Minibinder mutations against the gene 1.7 protein of phage T3

Target, the gene 1.7 protein of Enterobacteria phage T3: MLQHHWNKPDLEARFPVNSVVRYSGGGLKRILGMSGVVTGHSHTGLVKVRFGTQYAEVLPNNLIPLPKADVKTPNVEAPKTEVKSDVTHPNHYMLFDNVEAIEVIARSMTVEAFRGYCLGNILKYRLRAGKKSELATMDKDLKKAAFYQELFDKHRGLCYDAS

Starting minibinder, 72 residues: QSIALQLAMIKELFQEDPKGAIKKIGKLAKKTGDKNIILMYKNSKKLEKQGELDLVDMLISYNIIYFKMLEQ

In silico complex, binder last:
């Protein structure tokens, strides 16, 4: 392929959850040559793999699919909530003032996490607006608060646990 | 090689060698001159000094998705 496949359905087709893979090389020296079980896929284009007790997100190009016939380790689905620790540091996403990034953020979260992210930003900008001494700066912060309210309503359907 | 792919390689390395991964962000910033990558490098260095490596990981992830969207 000319480019790395970035969409999640393509990764699911090439590296199904519960399939067995080997880490053949790349930046992770500690797991070099280890076999593991695919536990999930990310929108960043990485494959989530459990190598014994270790968890790693690895490039598809660094994995070799293995036959499943003699898998010793039990098949385990990826941990449901540990992949998404999105509520841990929601305010640091503010370093990227990009409207299109909000769609990416929503796709990376549960509905409940995305609700908390949007609500947190609404509160942040309302509180900042109340502290501002200049009308133009206050108006900008109030518009950002209104934007996040609208953002949740429009994009909640993109969250990976929607419907 | 696309910027999104190079950042994905950096994200993989970050799991084992955060300092080396951040250095590679700096090299990519110099090579490309891209304002977003330059800002990512500056913020990564700041967050590293604060011991906030989980936030650096999230910052790298955000930029992978951002450049992936631009390159489509």
């Amino acid at each position: 392929m000319l480019q790395h496949h970035w969409n999640k359905p393509d990764l699911e087709a090439r590296f199904p959850v519960n399939s067995v893979v080997r880490y053949s090389g790349g930046g992770l020296k500690r797991i070099l040559g280890m076999s593991g079980v695919v536990t999930g896929h990310s929108h960043t284009g990485l494959v989530k793999v459990r190598f014994g007790t270790q968890y790693a997100e690895v490039l598809p190009n660094n994995l070799i699919p293995l036959p499943k016939a003699d898998v010793k380790t039990p098949n385990v689905e990826a941990p449901k909530t540990e992949v998404k620790s999105d509520v841990t540091h929601p305010n640091h996403y503010m370093l990227f003032d990009n409207v299109e990034a909000i769609e990416v953020i929503a796709r990376s979260m549960t509905v409940e996490a995305f609700r908390g992210y949007c609500l947190g930003n609404i509160l942040k900008y309302r509180l900042r607006a109340g502290k501002k001494s200049e009308l133009a700066t206050m108006d900008k912060d109030l518009k950002k608060a209104a934007f996040y309210q609208e953002l949740f309503d429009k994009h909640r359907g993109l969250c990976y646990d929607a419907s | 090689q696309s910027i999104a792919l190079q950042l994905a390689m950096i994200k993989e390395l970050f799991q084992e060698d955060p300092k080396g991964a951040i250095k590679k962000i700096g090299k990519l910033a110099k090579k490309t001159g891209d304002k977003n990558i330059i800002l990512m490098y500056k913020n990564s260095k700041k967050l590293e000094k604060q011991g906030e490596l989980d936030l650096v990981d999230m910052l790298i992830s955000y930029n992978i998705i951002y450049f992936k969207m631009l390159e489509q």

At the starting site, binder helix 1 lay against target H4, W6, Y23, G27 to R30, L46, E57 to L59 and N62, while helix 4 met target W6, H43, T44 and H92. All structures were computer models, and effects on binding were predicted from them rather than measured. Each binder mutant was made from, and compared with, the best design so far, called the parent sequence.

The first mutation, L55N, replaced a helix 4 leucine that rested against target H92. Swapped into the parent sequence, it boosted predicted binding and was kept. The binder shifted, and its N55 had no stable partner, so direct contacts did not explain the gain.

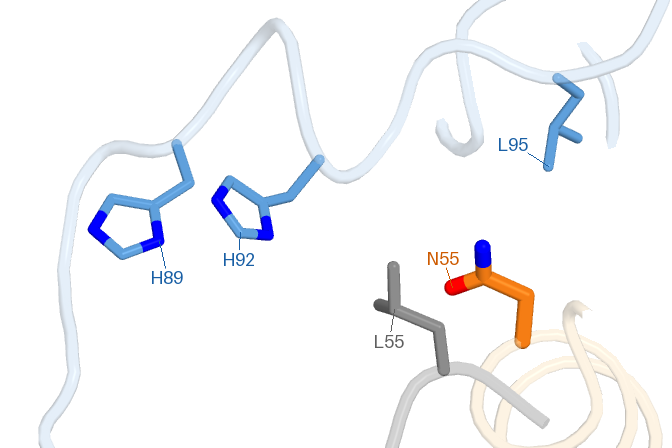
L55N near target H89, H92 and L95, with the old side chain gray, the new one orange and target residues blue. Throughout, dashed lines are the polar contacts of just the one model drawn; only those that persist from model to model count as bonds in the text.

N36D in helix 3 and M58K in helix 4 changed residues that had no lasting contact with the target. The prediction for the pair: essentially no change in binding, and neither was kept. The binder moved, leaving its D36 grazing target Y160 and its K58 without a partner, so the new charges probably had little to act on.

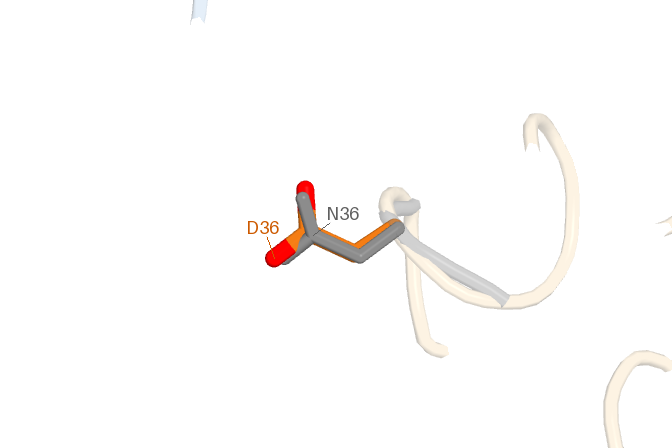
N36D, with the old binder laid onto the new pose and no target residue close enough to draw.

E52K changed a loop residue with no stable contact, and Y62V shortened a helix 4 residue that only brushed target Y117. Predicted affinity went slightly up, and both joined the parent sequence. In a shifted pose, binder K52 hydrogen-bonded to the backbone of target S133, V62 sat against target R126 and L142, and binder N36 also bonded to R126. The smaller valine may have let helix 4 settle against the target's helices, though neither mutation was tested alone.

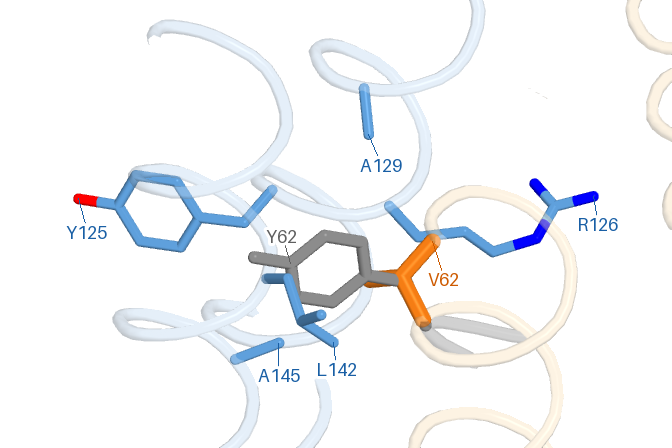
Y62V near target Y125, R126, A129, L142 and A145, with the old binder laid onto the new pose.

M58K was then tried alone, with the methionine now lying against target L135, M138, D139 and L142. In this parent sequence, the change slightly strengthened predicted binding and was carried forward. The lysine gave up L142, kept the other contacts and formed a salt bridge with D139. Its hydrocarbon stem probably stood in for methionine, while its charge found a partner that the earlier pose had not offered.

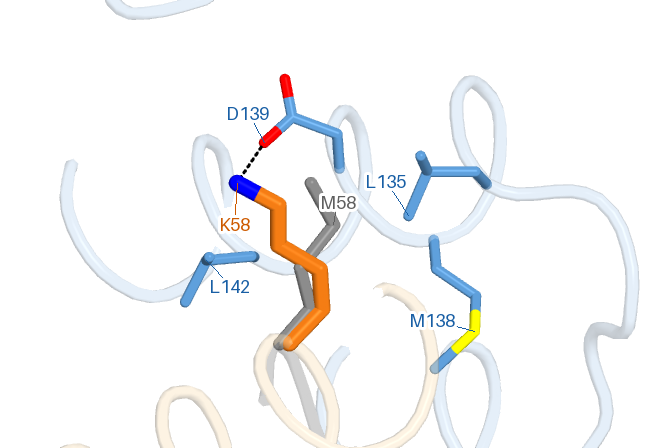
M58K beside target L135, M138, D139 and L142.

E16D shortened a helix 1 glutamate that lay along target L28, K29 and R30 and hydrogen-bonded to the backbone of K29 and R30. The computed result: about the same binding, so the parent sequence stood. The aspartate lost the backbone bonds but formed a salt bridge with target R30, which may have compensated.

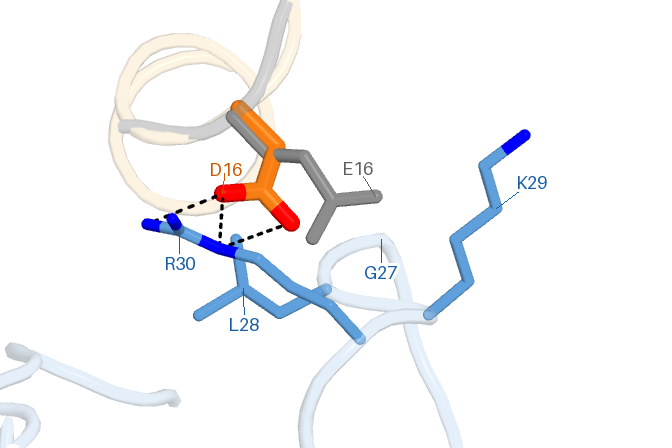
E16D beside target G27, L28, K29 and R30.

L5V trimmed a helix 1 leucine that touched target W6. Predicted affinity stayed about level, and the mutation was not kept. The valine touched target H4 as well as W6, suggesting that a smaller nonpolar residue could do the same job.

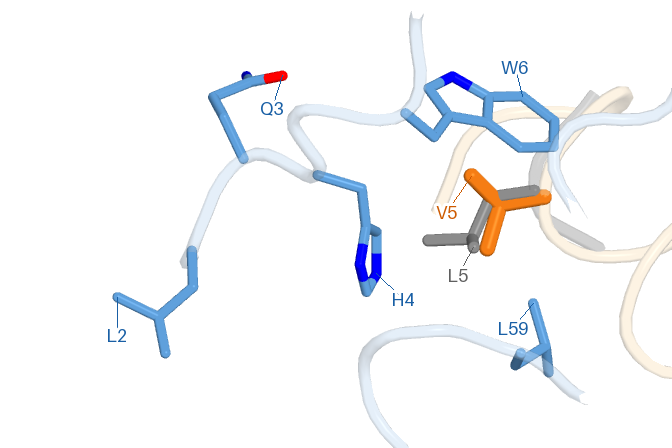
L5V near target L2, Q3, H4, W6 and L59.

V62E put an acid in place of the valine that sat against target R126 and L142. Introduced into the parent sequence, it impaired predicted binding and was dropped. The binder shifted, and its E62 left target L142 for A146, bonding through its own backbone to R126 and Q149. Binder N36 lost its bonds to target R126. With no salt bridge formed, the charge was probably costly on this partly nonpolar surface.

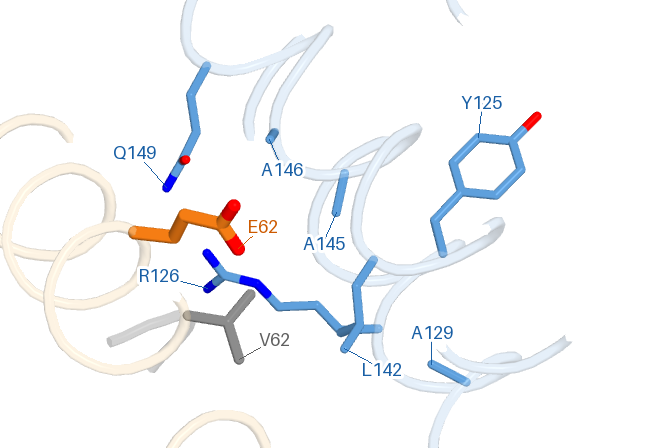
V62E among target R126, L142, A146 and Q149.

S2N changed a loop serine that grazed target H4, and K11L replaced a helix 1 lysine lying against target T44 and L46. The prediction: a far worse binder, and both were discarded. Binder N2 hydrogen-bonded to target Q3 and L11 kept the lysine's partners, but binder N36, N43 and K52 lost hydrogen bonds to target R126, G130 and S133. The local contacts did not explain so large a loss, and neither mutation could be singled out.

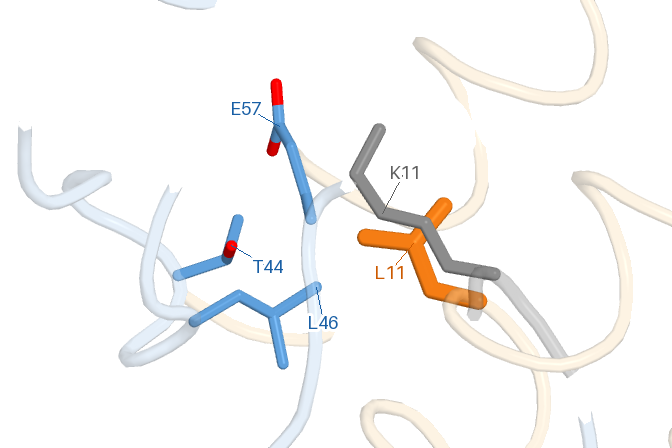
K11L beside target T44, L46 and E57.

S2H changed the same serine, together with N55V. In the current pose, binder N55 hydrogen-bonded to the backbone of target S133 and touched L135 and M138. Predicted affinity went down, and neither was kept. The histidine found no stable partner, while the valine touched the asparagine's neighbours without the hydrogen bond. Losing that bond was a plausible cause, although the effects were not separated.

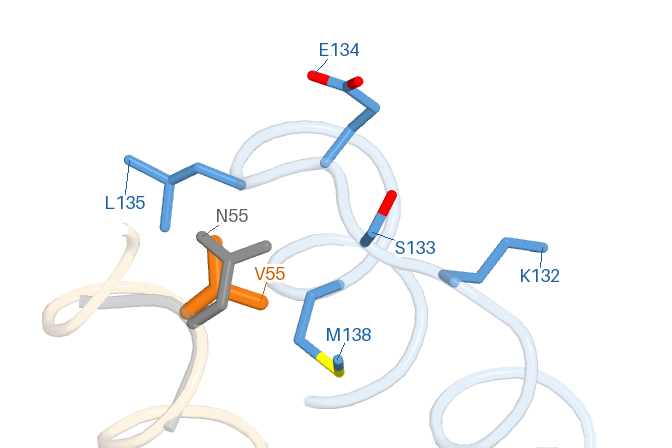
N55V beside target S133, E134, L135 and M138.

S2L altered the serine near target H4 on its own. Placed in the parent sequence, it did not appreciably alter predicted binding and was left out. The leucine only skimmed target H5, as might be expected at the edge of an interface.

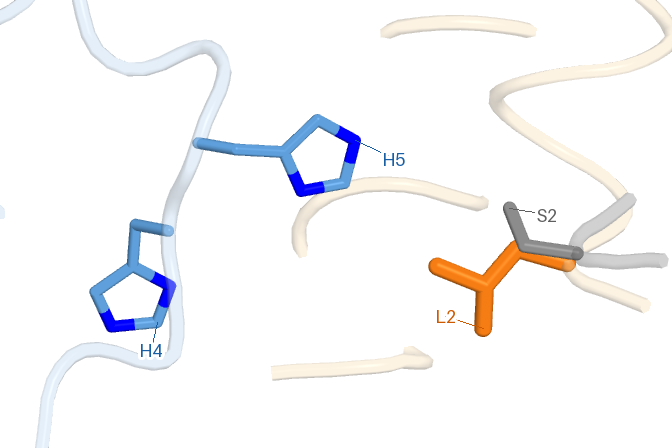
S2L near target H4 and H5.

I65V shortened a helix 4 isoleucine nestled among target H43, I122, A145, A146 and Q149. The modelled outcome: no real change in binding, and isoleucine stayed. The valine still reached target I122, A145 and Q149, which apparently preserved enough of the packing.

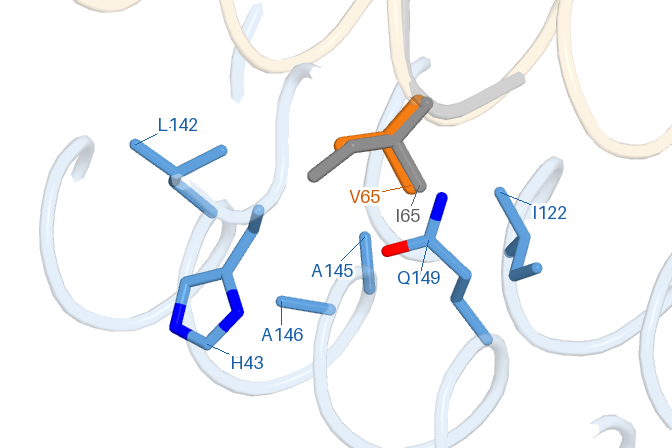
I65V among target H43, I122, A145, A146 and Q149.

E16T replaced the glutamate that bonded to the backbone of target K29 and R30. Predicted affinity fell sharply, and the mutant was discarded. The threonine touched only target L28, and binder L13 lost target G27. Unlike aspartate, this short, neutral residue could offer no salt bridge in exchange for the backbone bonds, which suggested that the position needed a carboxylate.

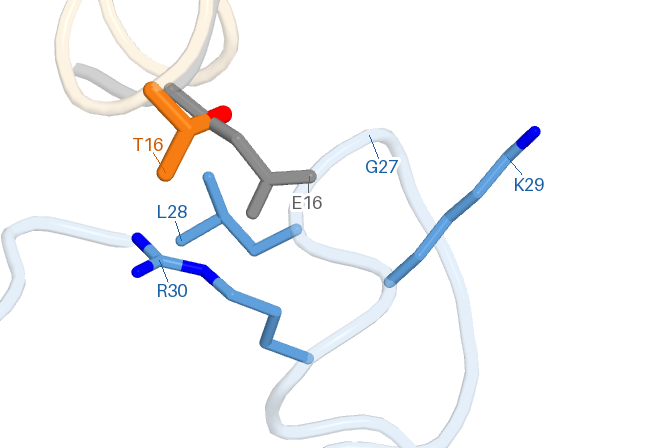
E16T beside target G27, L28, K29 and R30.

L5Y put an aromatic ring in place of the leucine against target W6. Swapped into the parent sequence, it left predicted binding about the same and was not kept. The tyrosine retained W6, reached target L59 and hydrogen-bonded to N61. Losses elsewhere, including the contact of binder A8 with target W6, may have offset these additions.

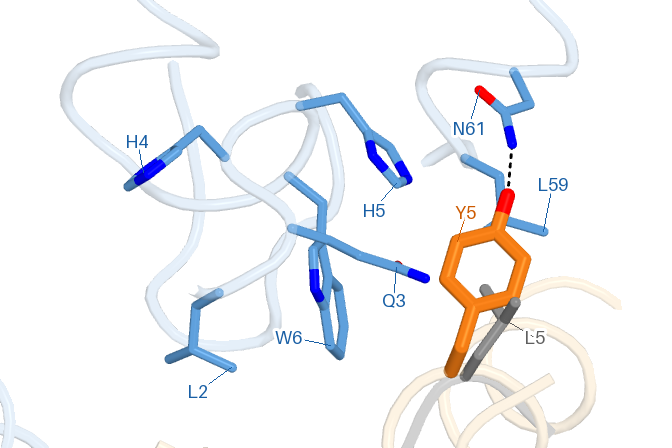
L5Y near target H4, W6, L59 and N61.

A8Y enlarged a helix 1 alanine touching target W6, and N55S shortened the asparagine that met target S133, L135 and M138. The predicted result: a far worse binder, which was dropped. The mutant could not be placed reliably on the target, so no new contacts could be read. Crowding by the tyrosine or a weaker hold by the serine were both possible.

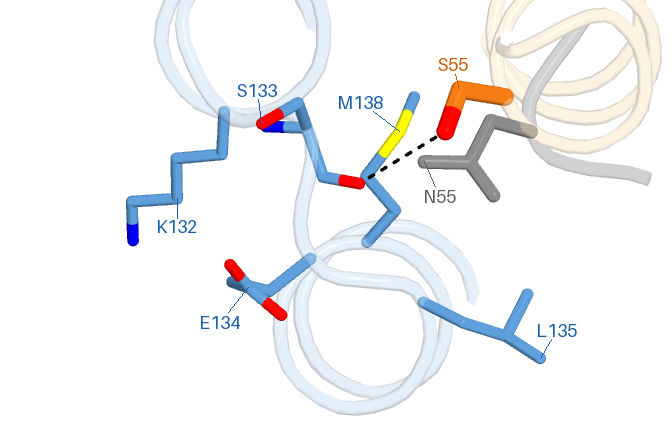
N55S near target K132, S133, L135 and M138.

A8I changed only the alanine against target W6. Computed affinity was roughly flat, and alanine stayed. The isoleucine reached target T44, G45, L46 and L59, while binder L5 and K68 came away from target W6. The position seemed to have room for a larger aliphatic residue, but one set of contacts was traded for another.

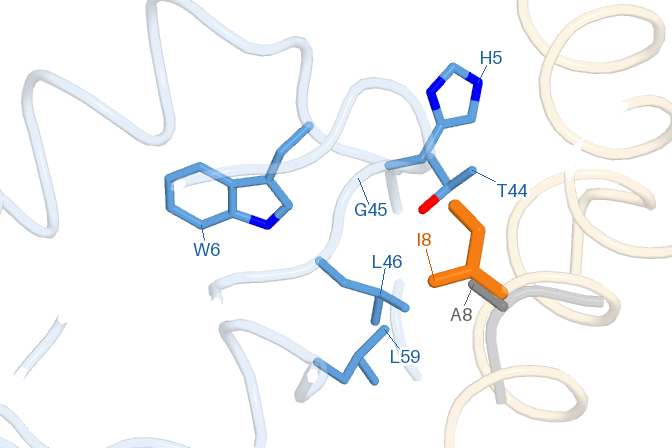
A8I among target W6, T44, G45, L46 and L59.

K68F replaced a helix 4 lysine that hydrogen-bonded to the backbone of target W6 and H43 and leaned on W6 and T44. In the parent sequence, the change weakened predicted binding and was rejected. The phenylalanine touched target H5, W6 and Q149, but its ring could not donate hydrogen bonds to backbone carbonyls, a likely reason for the loss.

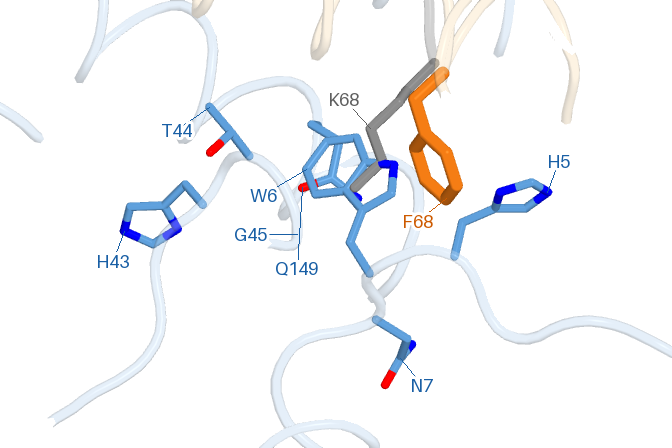
K68F among target H5, W6, H43, T44 and Q149.

N55M replaced the asparagine bonded to target S133, and V62Q the valine against target R126 and L142. The prediction: a worse binder, and neither was kept. The methionine touched only target M138. The glutamine retained the valine's partners and added hydrogen bonds, but binder N36 lost its hold on target R126. Either that loss or the missing S133 bond could have contributed.

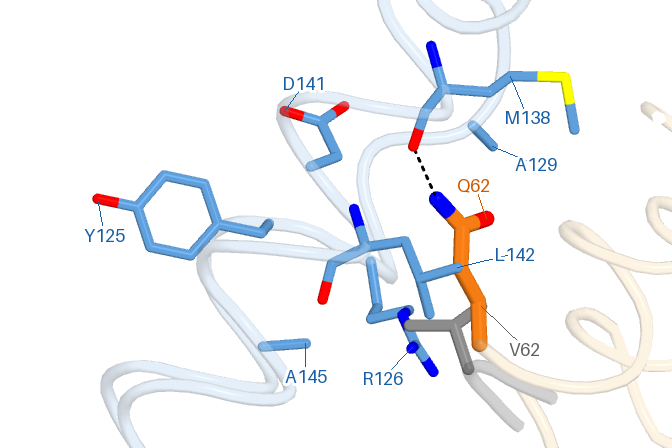
V62Q among target R126, A129, M138 and L142.

E12F replaced a helix 1 glutamate that hydrogen-bonded to target Y23 and N62 and to the backbone of G27 and L59, while touching L28 and V58. Predicted affinity dropped steeply, and the mutation was rejected. No reliable pose emerged, probably because a bulky nonpolar ring could not satisfy the polar groups that had surrounded the carboxylate.

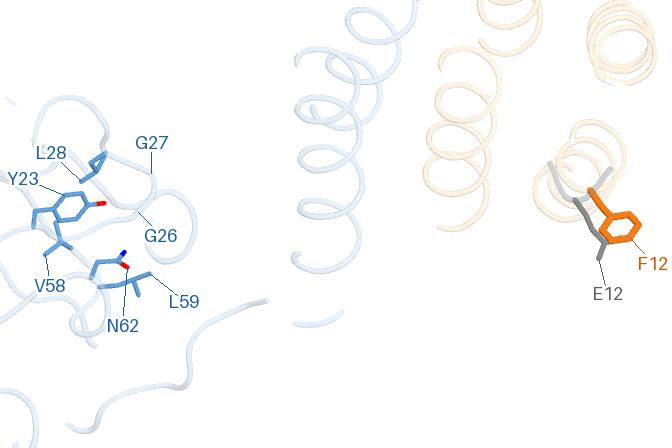
E12F near target Y23, G27, L28, V58, L59 and N62.

The best design carried E52K, L55N, M58K and Y62V, and was predicted to bind far better than the starting minibinder.

Final sequence: QSIALQLAMIKELFQEDPKGAIKKIGKLAKKTGDKNIILMYKNSKKLEKQGKLDNVDKLISVNIIYFKMLEQ

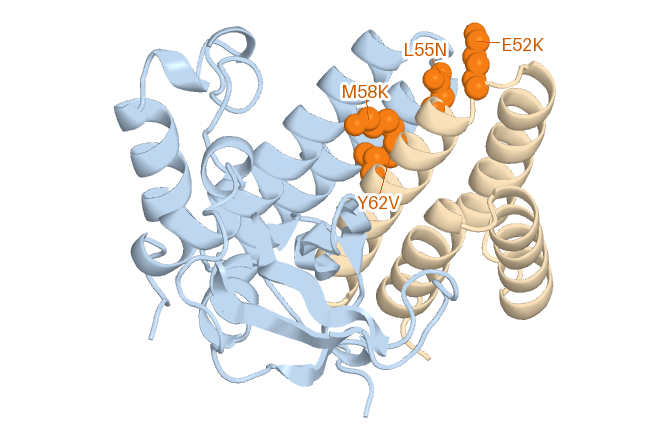
The final complex, with the target pale blue, the binder pale orange and side chains that differ from the start as orange spheres.

Overall, the predictions favored a binder with polar anchors on helix 1 and a largely nonpolar helix 4 face. On helix 1, they favored glutamate at 12 for the pocket around target Y23 and N62, and either acid at 16 beside target R30. Lysine at 11 was the safer choice, although it was never changed alone. Binder positions 2, 5 and 8 tolerated the single substitutions tried, without gain.

On and beside helix 4, the predictions favored asparagine at 55 for the backbone of target S133, lysine at 58 for target D139, and lysine at 68 for the backbone of target W6 and H43. They also favored valine at 62 together with lysine at 52, and accepted isoleucine or valine at 65. Binder Y66, M69 and L70 covered the nonpolar patch around target L119 but were never varied, while binder N36 and N63 bonded to target R126. The changes to avoid, by these predictions, were phenylalanine at 12 or 68, threonine at 16 and an acid at 62, and, less certainly, replacing N55, since every paired mutant that did so fared worse.